User: What is the target?

Advisor: A GRAM domain-containing protein from Bacteroidota, possibly just one domain of it.

User: Here is its sequence: MMTVKLYENETVLKAANTSYYDSTAQVDGKLILTNQRIYFKTMTEEKKHIDFEILPNQIKEVMFFNTWKIIPNGLSVITKEGKELKFLVKNRDQWCLMINKMY
And the starting nanobody: QVQLQESGGGLVQAGGSLRLSCTASGRTFSSYDMGWFRQAPGKDREFVAAILTIDDDTDNAGSVKGRFTISRDNAKNTVYLQMNSLKPEDTAVYYCAAERIDGLPGSPSIIYWGQGTQVTVSS

Computed backbone of the complex, before any changes:
Amino acid sequence: MMTVKLYENETVLKAANTSYYDSTAQVDGKLILTNQRIYFKTMTEEKKHIDFEILPNQIKEVMFFNTWKIIPNGLSVITKEGKELKFLVKNRDQWCLMINKMY
Amino acid sequence: QVQLQESGGGLVQAGGSLRLSCTASGRTFSSYDMGWFRQAPGKDREFVAAILTIDDDTDNAGSVKGRFTISRDNAKNTVYLQMNSLKPEDTAVYYCAAERIDGLPGSPSIIYWGQGTQVTVSS
């Protein structure tokens, strides 16, 4: 069973199934936005070590990319350390607006 | 790496239906976003439909919306394109494609293409 432990006073604002892309693999999971962080939770417990969070002070910018160069479903979170965390989501404009309010 | 093989093309009369299949080999289908493109003689290759790995969400080009349906069967590593109400302007070579998004910053995605299957719609 997939669970995310919330911090004190933490409230989930948006969540969706997503595919996350790192340099070595595509990983399916949930992208979760709370009032305190962005959290990626892998779909299975076997891959729990891949789960991560993005704190607001780590975010440099949010950018879009298109799959097949035309489908507007790509969302990148660029960190201040230079990482690009790539996700496929529906309604990426709403994700972008909400994330931009937190950093 | 993934290798893609299309099948199901052929000659059909206007108003008819065809179902294209694309089978992946060498790795699981479930790791890729899959799509169909087509290229008519003298024209650029154009997007037809795509299906995502997560939730099997689909997207179709406006010219085929309501007539073509993309679907997938991950157990068979196969994506399908059901083409209904075919028109002569649907005549083209249809290509199956798989897209892998590179996780490296600024890297372009990688697209693997099939060899194509001819669809000809007679009036």
Where is the site?

Advisor: It spans several strands and loops, within target residues 17–29, 43, 65–73 and 82–90. Numbering is sequential along each chain, including the nanobody. All structures and outcomes here are model predictions, and experiments might disagree.

User: The starting design has no reliable pose, so no contacts to assign. How would leucine 52 to tyrosine, in the binder's CDR2, change engagement?

Advisor: It greatly strengthens predicted engagement and becomes the running best. Tyr52 hydrogen-bonds to target Thr67 and packs against Thr67, Trp68 and Leu88. A ring tipped with a hydroxyl probably suits this mixed polar and hydrophobic patch.

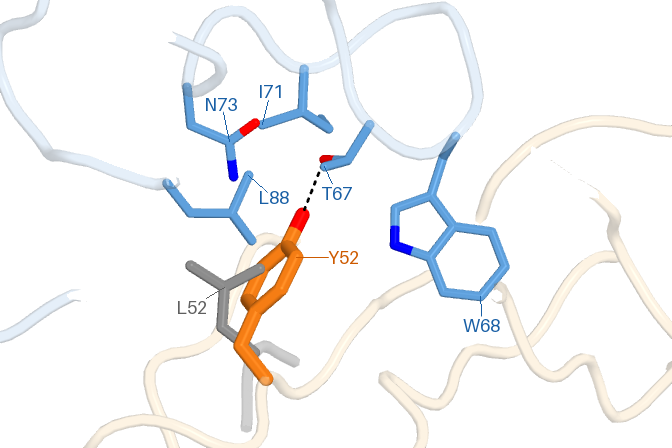
Leucine 52 to tyrosine near target Thr67, Trp68 and Leu88, with the old side chain gray, the new orange and target residues blue. Dashes in these pictures mark polar contacts in a single prediction; some don't hold up in repeat predictions, and the text doesn't count them.

User: Binder Ala50 rests against target Trp68, and CDR3's Ile101 against Tyr21, Phe65 and Leu88. Is alanine 50 to aspartate with isoleucine 101 to arginine stronger or weaker?

Advisor: Much weaker in the prediction, with no dependable pose. Both put charge against hydrophobic surfaces, though either could be responsible.

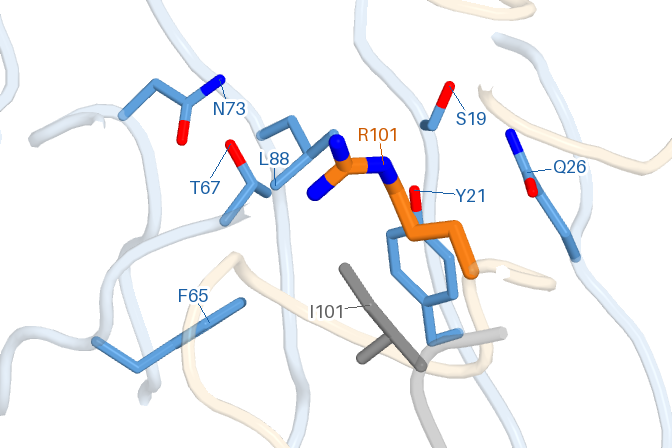
Isoleucine 101 to arginine, overlaid on the earlier pose, near target Tyr21, Phe65 and Leu88.

User: Binder Gly35 in CDR1 grazes target Trp68, and CDR3's Leu104 makes a backbone hydrogen bond to Lys86. Is glycine 35 to phenylalanine with leucine 104 to phenylalanine a poorer binder?

Advisor: Yes, far poorer as modelled, and the pose becomes uncertain. A ring may not fit where glycine sat, but the substitutions' effects cannot be separated.

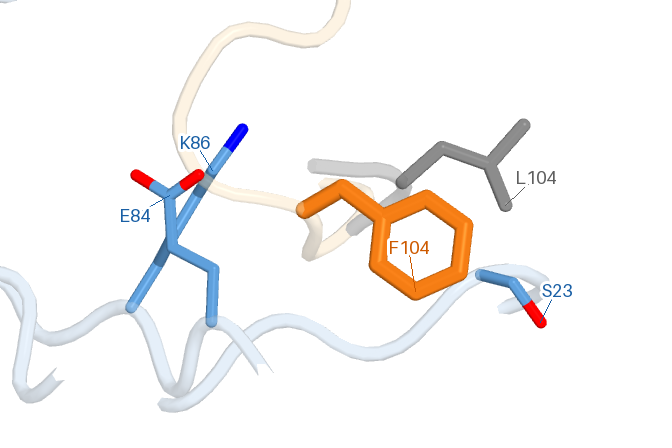
Leucine 104 to phenylalanine, overlaid on the earlier pose, near target Ser23, Glu84 and Lys86.

User: Binder Tyr32 in CDR1 only brushes target Gln26. How would tyrosine 32 to phenylalanine change engagement?

Advisor: Predicted engagement is essentially unchanged, so tyrosine stays. Phe32 makes no lasting contact, suggesting the hydroxyl contributes little.

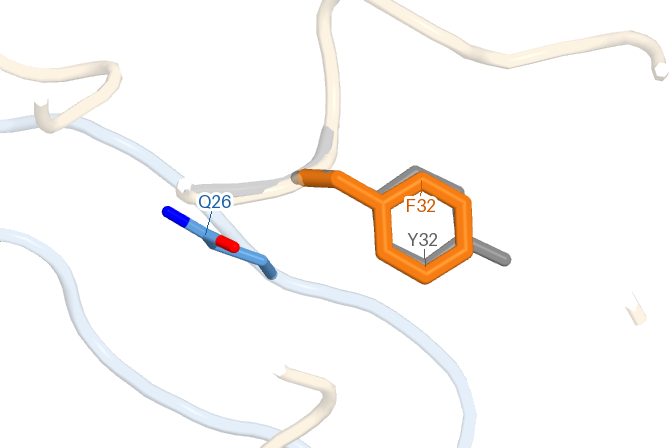
Tyrosine 32 to phenylalanine near target Gln26.

User: Binder Asp33 in CDR1 hydrogen-bonds to target Tyr21, while Ala50 touches Trp68. Is aspartate 33 to leucine with alanine 50 to tyrosine stronger or weaker?

Advisor: Weaker, by the prediction. Leu33 packs against target Thr67, Trp68 and Leu88, while Tyr50 meets Trp68 and Ile71 and hydrogen-bonds to Asn73. However, binder Tyr52 loses Thr67, and Phe47 loses Trp68. The added bulk seems to displace existing contacts.

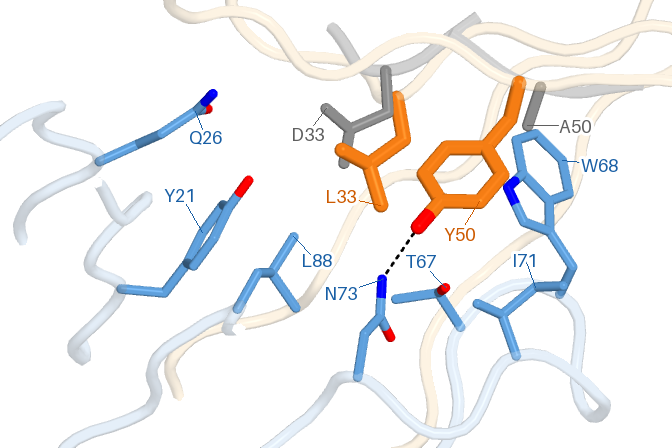
Aspartate 33 to leucine and alanine 50 to tyrosine near target Tyr21, Thr67, Trp68 and Asn73.

User: Binder Ala97 in CDR3 also lies against target Trp68. Is alanine 97 to tryptophan a poorer binder?

Advisor: Yes, it is predicted to be far poorer, with no settled pose. The large ring probably takes space that Trp68 needs.

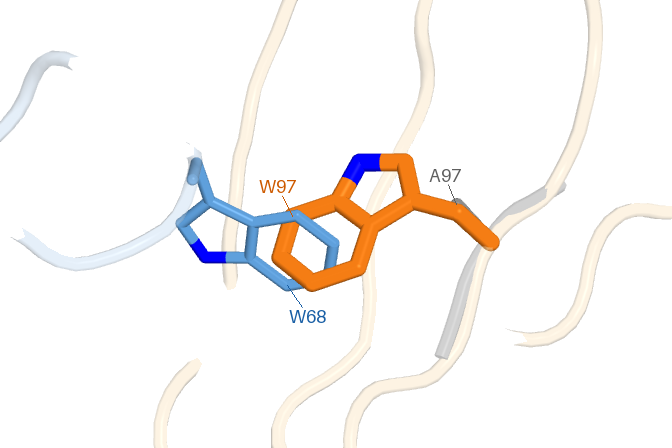
Alanine 97 to tryptophan, overlaid on the earlier pose, near target Trp68.

User: Binder Ile54 in CDR2 packs against target Asn17, Thr18 and Asp28. What would isoleucine 54 to lysine do?

Advisor: It sharply weakens modelled engagement. Lys54 keeps Asn17 and Thr18 but loses Asp28, forming no salt bridge. A compact, branched side chain apparently fits this strand surface better.

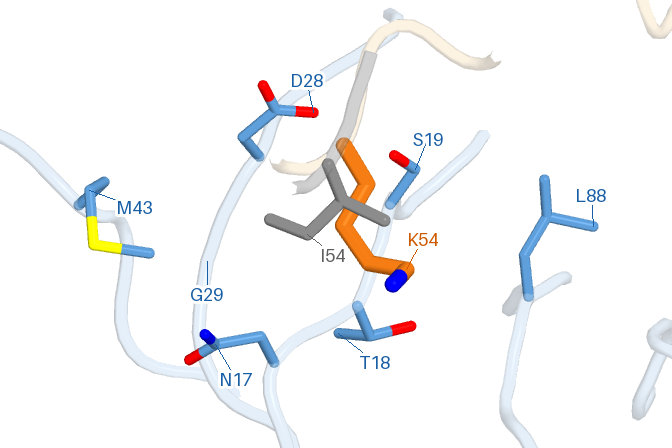
Isoleucine 54 to lysine near target Asn17, Thr18 and Asp28.

User: Binder Arg27 in CDR1 has no regular contact, while Ile101 covers target Tyr21, Phe65 and Leu88. Is arginine 27 to tryptophan with isoleucine 101 to asparagine stronger or weaker?

Advisor: Much weaker, as computed. Trp27 also stays clear. Asn101 keeps target Tyr21 and hydrogen-bonds to Lys86, but gives up Phe65 and Leu88, and several CDR2 contacts disappear. Lost hydrophobic packing is the likely cause, although neither substitution is isolated.

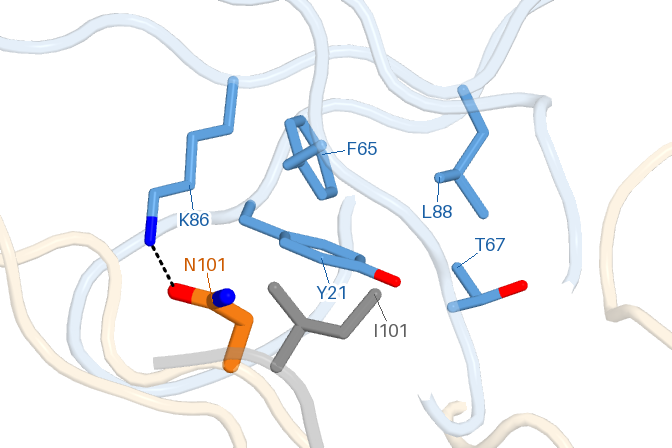
Isoleucine 101 to asparagine near target Tyr21, Phe65, Lys86 and Leu88.

User: Binder Glu99 in CDR3 packs against target Thr67 and Trp68 and hydrogen-bonds to Trp68's backbone. Is glutamate 99 to aspartate a poorer binder?

Advisor: Yes, far poorer in the model, with no reliable pose. The charge is the same, so aspartate is probably too short to reach that backbone.

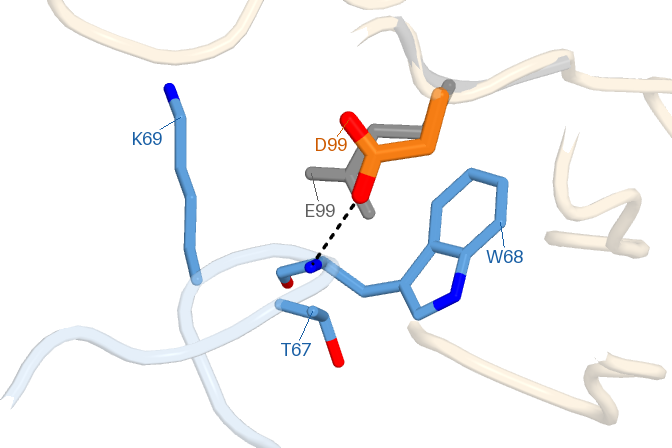
Glutamate 99 to aspartate near target Thr67, Trp68 and Lys69.

User: The backbone of binder Gly106 in CDR3 hydrogen-bonds to target Glu84. How would glycine 106 to serine change engagement?

Advisor: Predicted engagement hardly moves, and glycine stays. Ser106 keeps the bond, which needs no side chain.

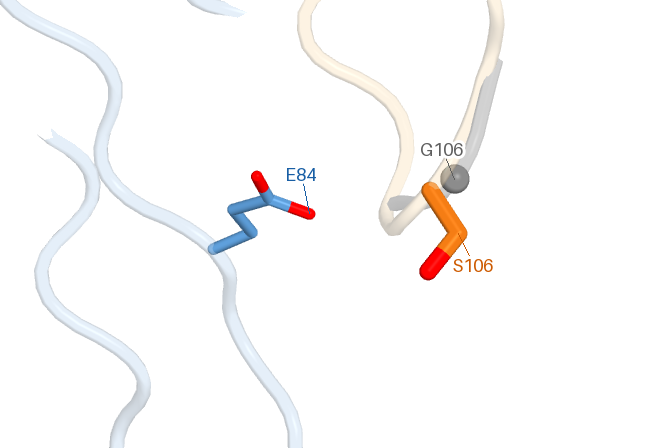
Glycine 106 to serine near target Glu84.

User: Binder Tyr52 contacts target Thr67, Trp68 and Leu88. Is tyrosine 52 to threonine stronger or weaker?

Advisor: It is predicted to be weaker. Thr52 merely skims target Asn73. Binder Asp33 loses Tyr21 and Phe47 loses Trp68, though CDR2 gains packing against Gln26 and Lys90. Threonine has a hydroxyl but presumably lacks tyrosine's reach.

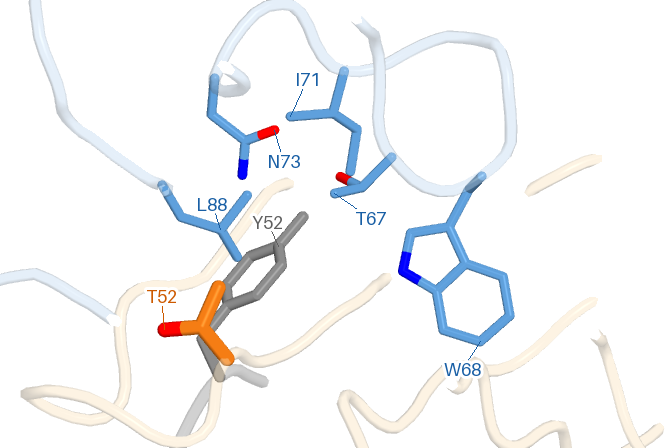
Tyrosine 52 to threonine near target Thr67, Trp68, Asn73 and Leu88.

User: Binder Asp33 hydrogen-bonds to target Tyr21, and CDR2's Thr53 to Ser19, Gln26 and Asp28. Is aspartate 33 to asparagine with threonine 53 to lysine a poorer binder?

Advisor: No, it is a better predicted binder and the new running best. Lys53 forms a salt bridge with target Asp28, while Asn33 lightly touches Tyr21, Trp68 and Leu88. The backbones of binder Ser31 and Gly103 gain hydrogen bonds to Gln26 and Ser23, respectively. This variant alone cannot show which substitution helps.

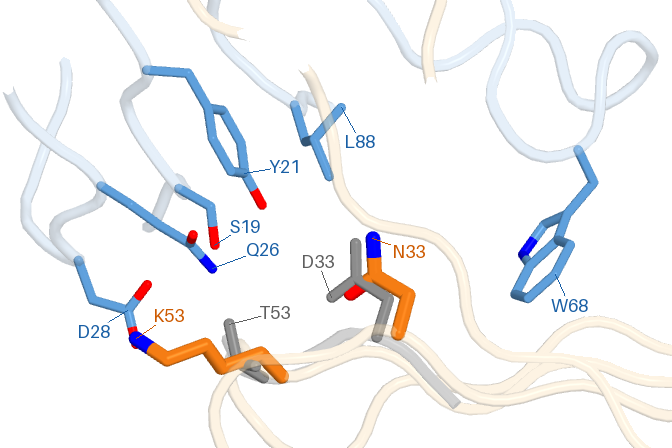
Threonine 53 to lysine and aspartate 33 to asparagine near target Tyr21, Gln26 and Asp28.

User: Binder Tyr52 now hydrogen-bonds to target Thr67 and packs against it and Trp68. What would tyrosine 52 to leucine do?

Advisor: It greatly weakens predicted engagement, leaving the pose uncertain, as at the start. Tyrosine's ring and hydroxyl together appear to anchor the binder.

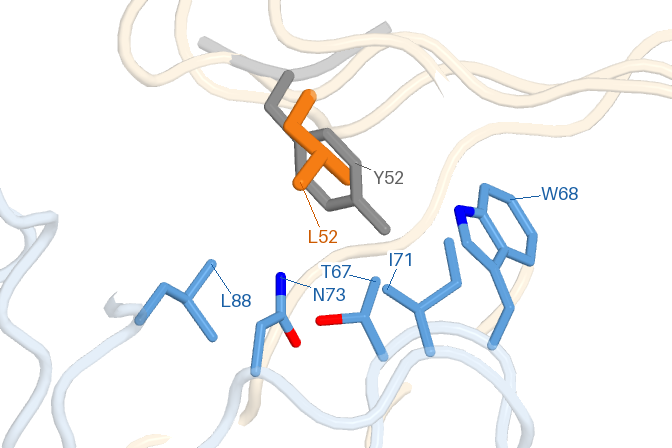
Tyrosine 52 to leucine near target Thr67, Trp68 and Leu88.

User: Binder Gly103 in CDR3 pairs backbone to backbone with target Ser23. Is glycine 103 to valine stronger or weaker?

Advisor: Weaker, as modelled. Val103 packs against target Tyr21, Asp22 and Ser23, but the hydrogen bond goes. Glycine probably lets the backbones approach closely.

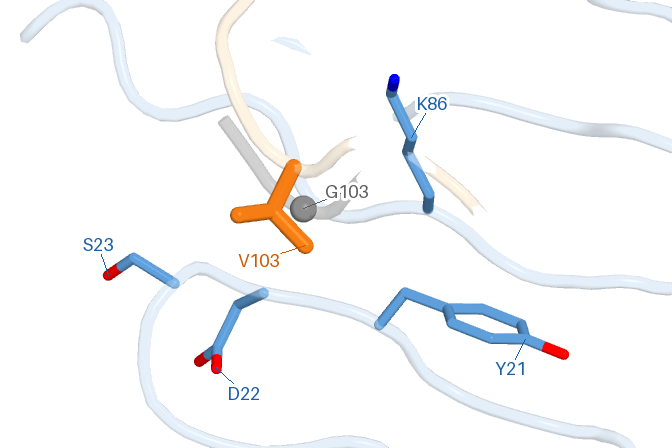
Glycine 103 to valine near target Tyr21, Asp22 and Ser23.

User: Binder Lys53 has its salt bridge with target Asp28. Is lysine 53 to threonine a poorer binder?

Advisor: No, it is predicted to be better and becomes the running best. Thr53 hydrogen-bonds to target Ser19 and Asp28, which apparently suits these strands more than a flexible charged chain does. With lysine gone, the earlier gain traces to Asn33, perhaps because a neutral amide sits more easily beside hydrophobic residues.

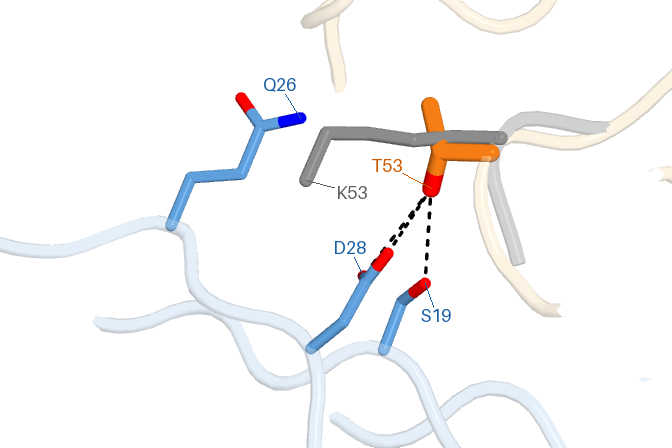
Lysine 53 to threonine near target Ser19, Gln26 and Asp28.

User: In the binder's CDR3, Asp102's backbone hydrogen-bonds to target Lys86, and Leu104 grazes Ser23, Glu84 and Lys86. How would aspartate 102 to serine with leucine 104 to glycine change engagement?

Advisor: Computed engagement is about the same, so neither is kept. Ser102 retains the bond and Gly104 remains marginal. Binder Asn33 gains a hydrogen bond to target Tyr21, while Pro105 loses Glu84. The backbone seems to matter more here than either side chain.

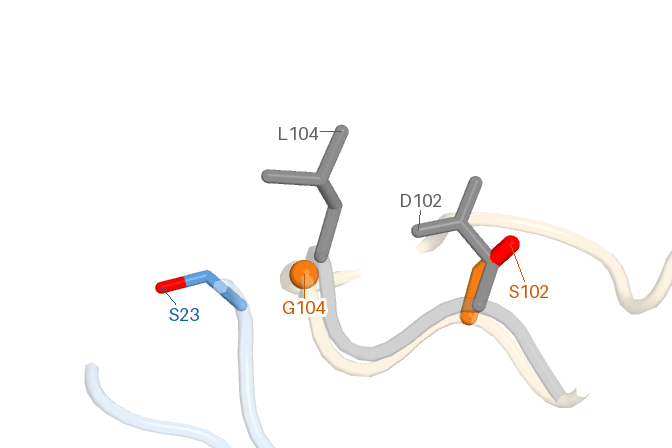
Leucine 104 to glycine and aspartate 102 to serine near target Ser23.

User: Binder Ala97 still touches target Trp68. Is alanine 97 to lysine stronger or weaker?

Advisor: Much weaker in the prediction. Lys97 keeps target Trp68, but binder Ile111 loses it, Glu99 loses Thr67, and Ser107 loses its bond to Lys86. New contacts from binder Asn33 and Leu104 do not compensate. As with tryptophan, crowding is the likely problem.

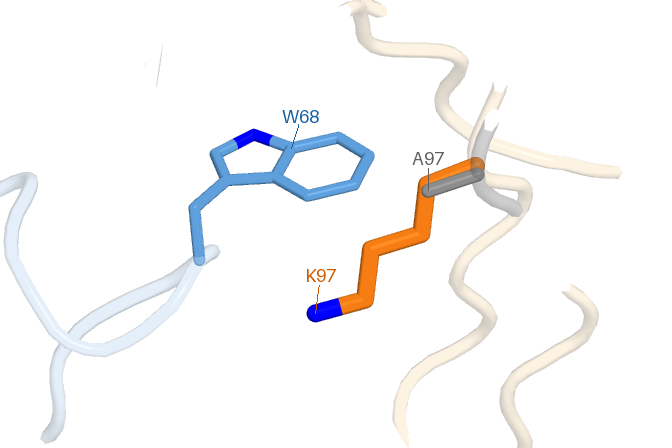
Alanine 97 to lysine near target Trp68.

User: Which design is best overall?

Advisor: The one carrying leucine 52 to tyrosine and aspartate 33 to asparagine. It has a confident pose and far better predicted binding than the start: QVQLQESGGGLVQAGGSLRLSCTASGRTFSSYNMGWFRQAPGKDREFVAAIYTIDDDTDNAGSVKGRFTISRDNAKNTVYLQMNSLKPEDTAVYYCAAERIDGLPGSPSIIYWGQGTQVTVSS

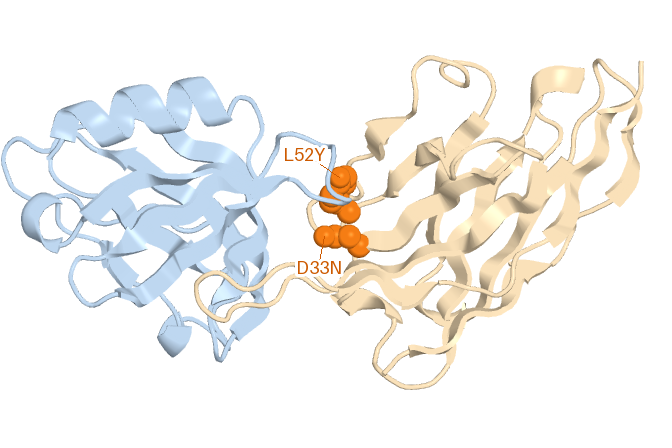
The final complex, with the target pale blue, the binder pale orange and side chains that differ from the start as orange spheres.

User: What does this target want from a binder?

Advisor: The predictions favor room for target Trp68, enclosed by binder Phe37, Phe47, Ala50, Ala97, Glu99 and Ile111. Position 97 does best small, as probably do 35 and 50, and 99 needs glutamate's length. They also favor tyrosine at 52 against target Thr67, neutral asparagine at 33, threonine at 53 for Ser19 and Asp28, and isoleucine at 54 and probably 101 for packing.

CDR3 holds target Ser23, Glu84 and Lys86 largely through its backbone, with glycine preferred at 103, while binder positions 32, 102, 104 and 106 tolerate some changes. The predictions argue against crowding Trp68, shortening side chains 52 or 99, and replacing snug packing or hydrogen bonds with long charged side chains.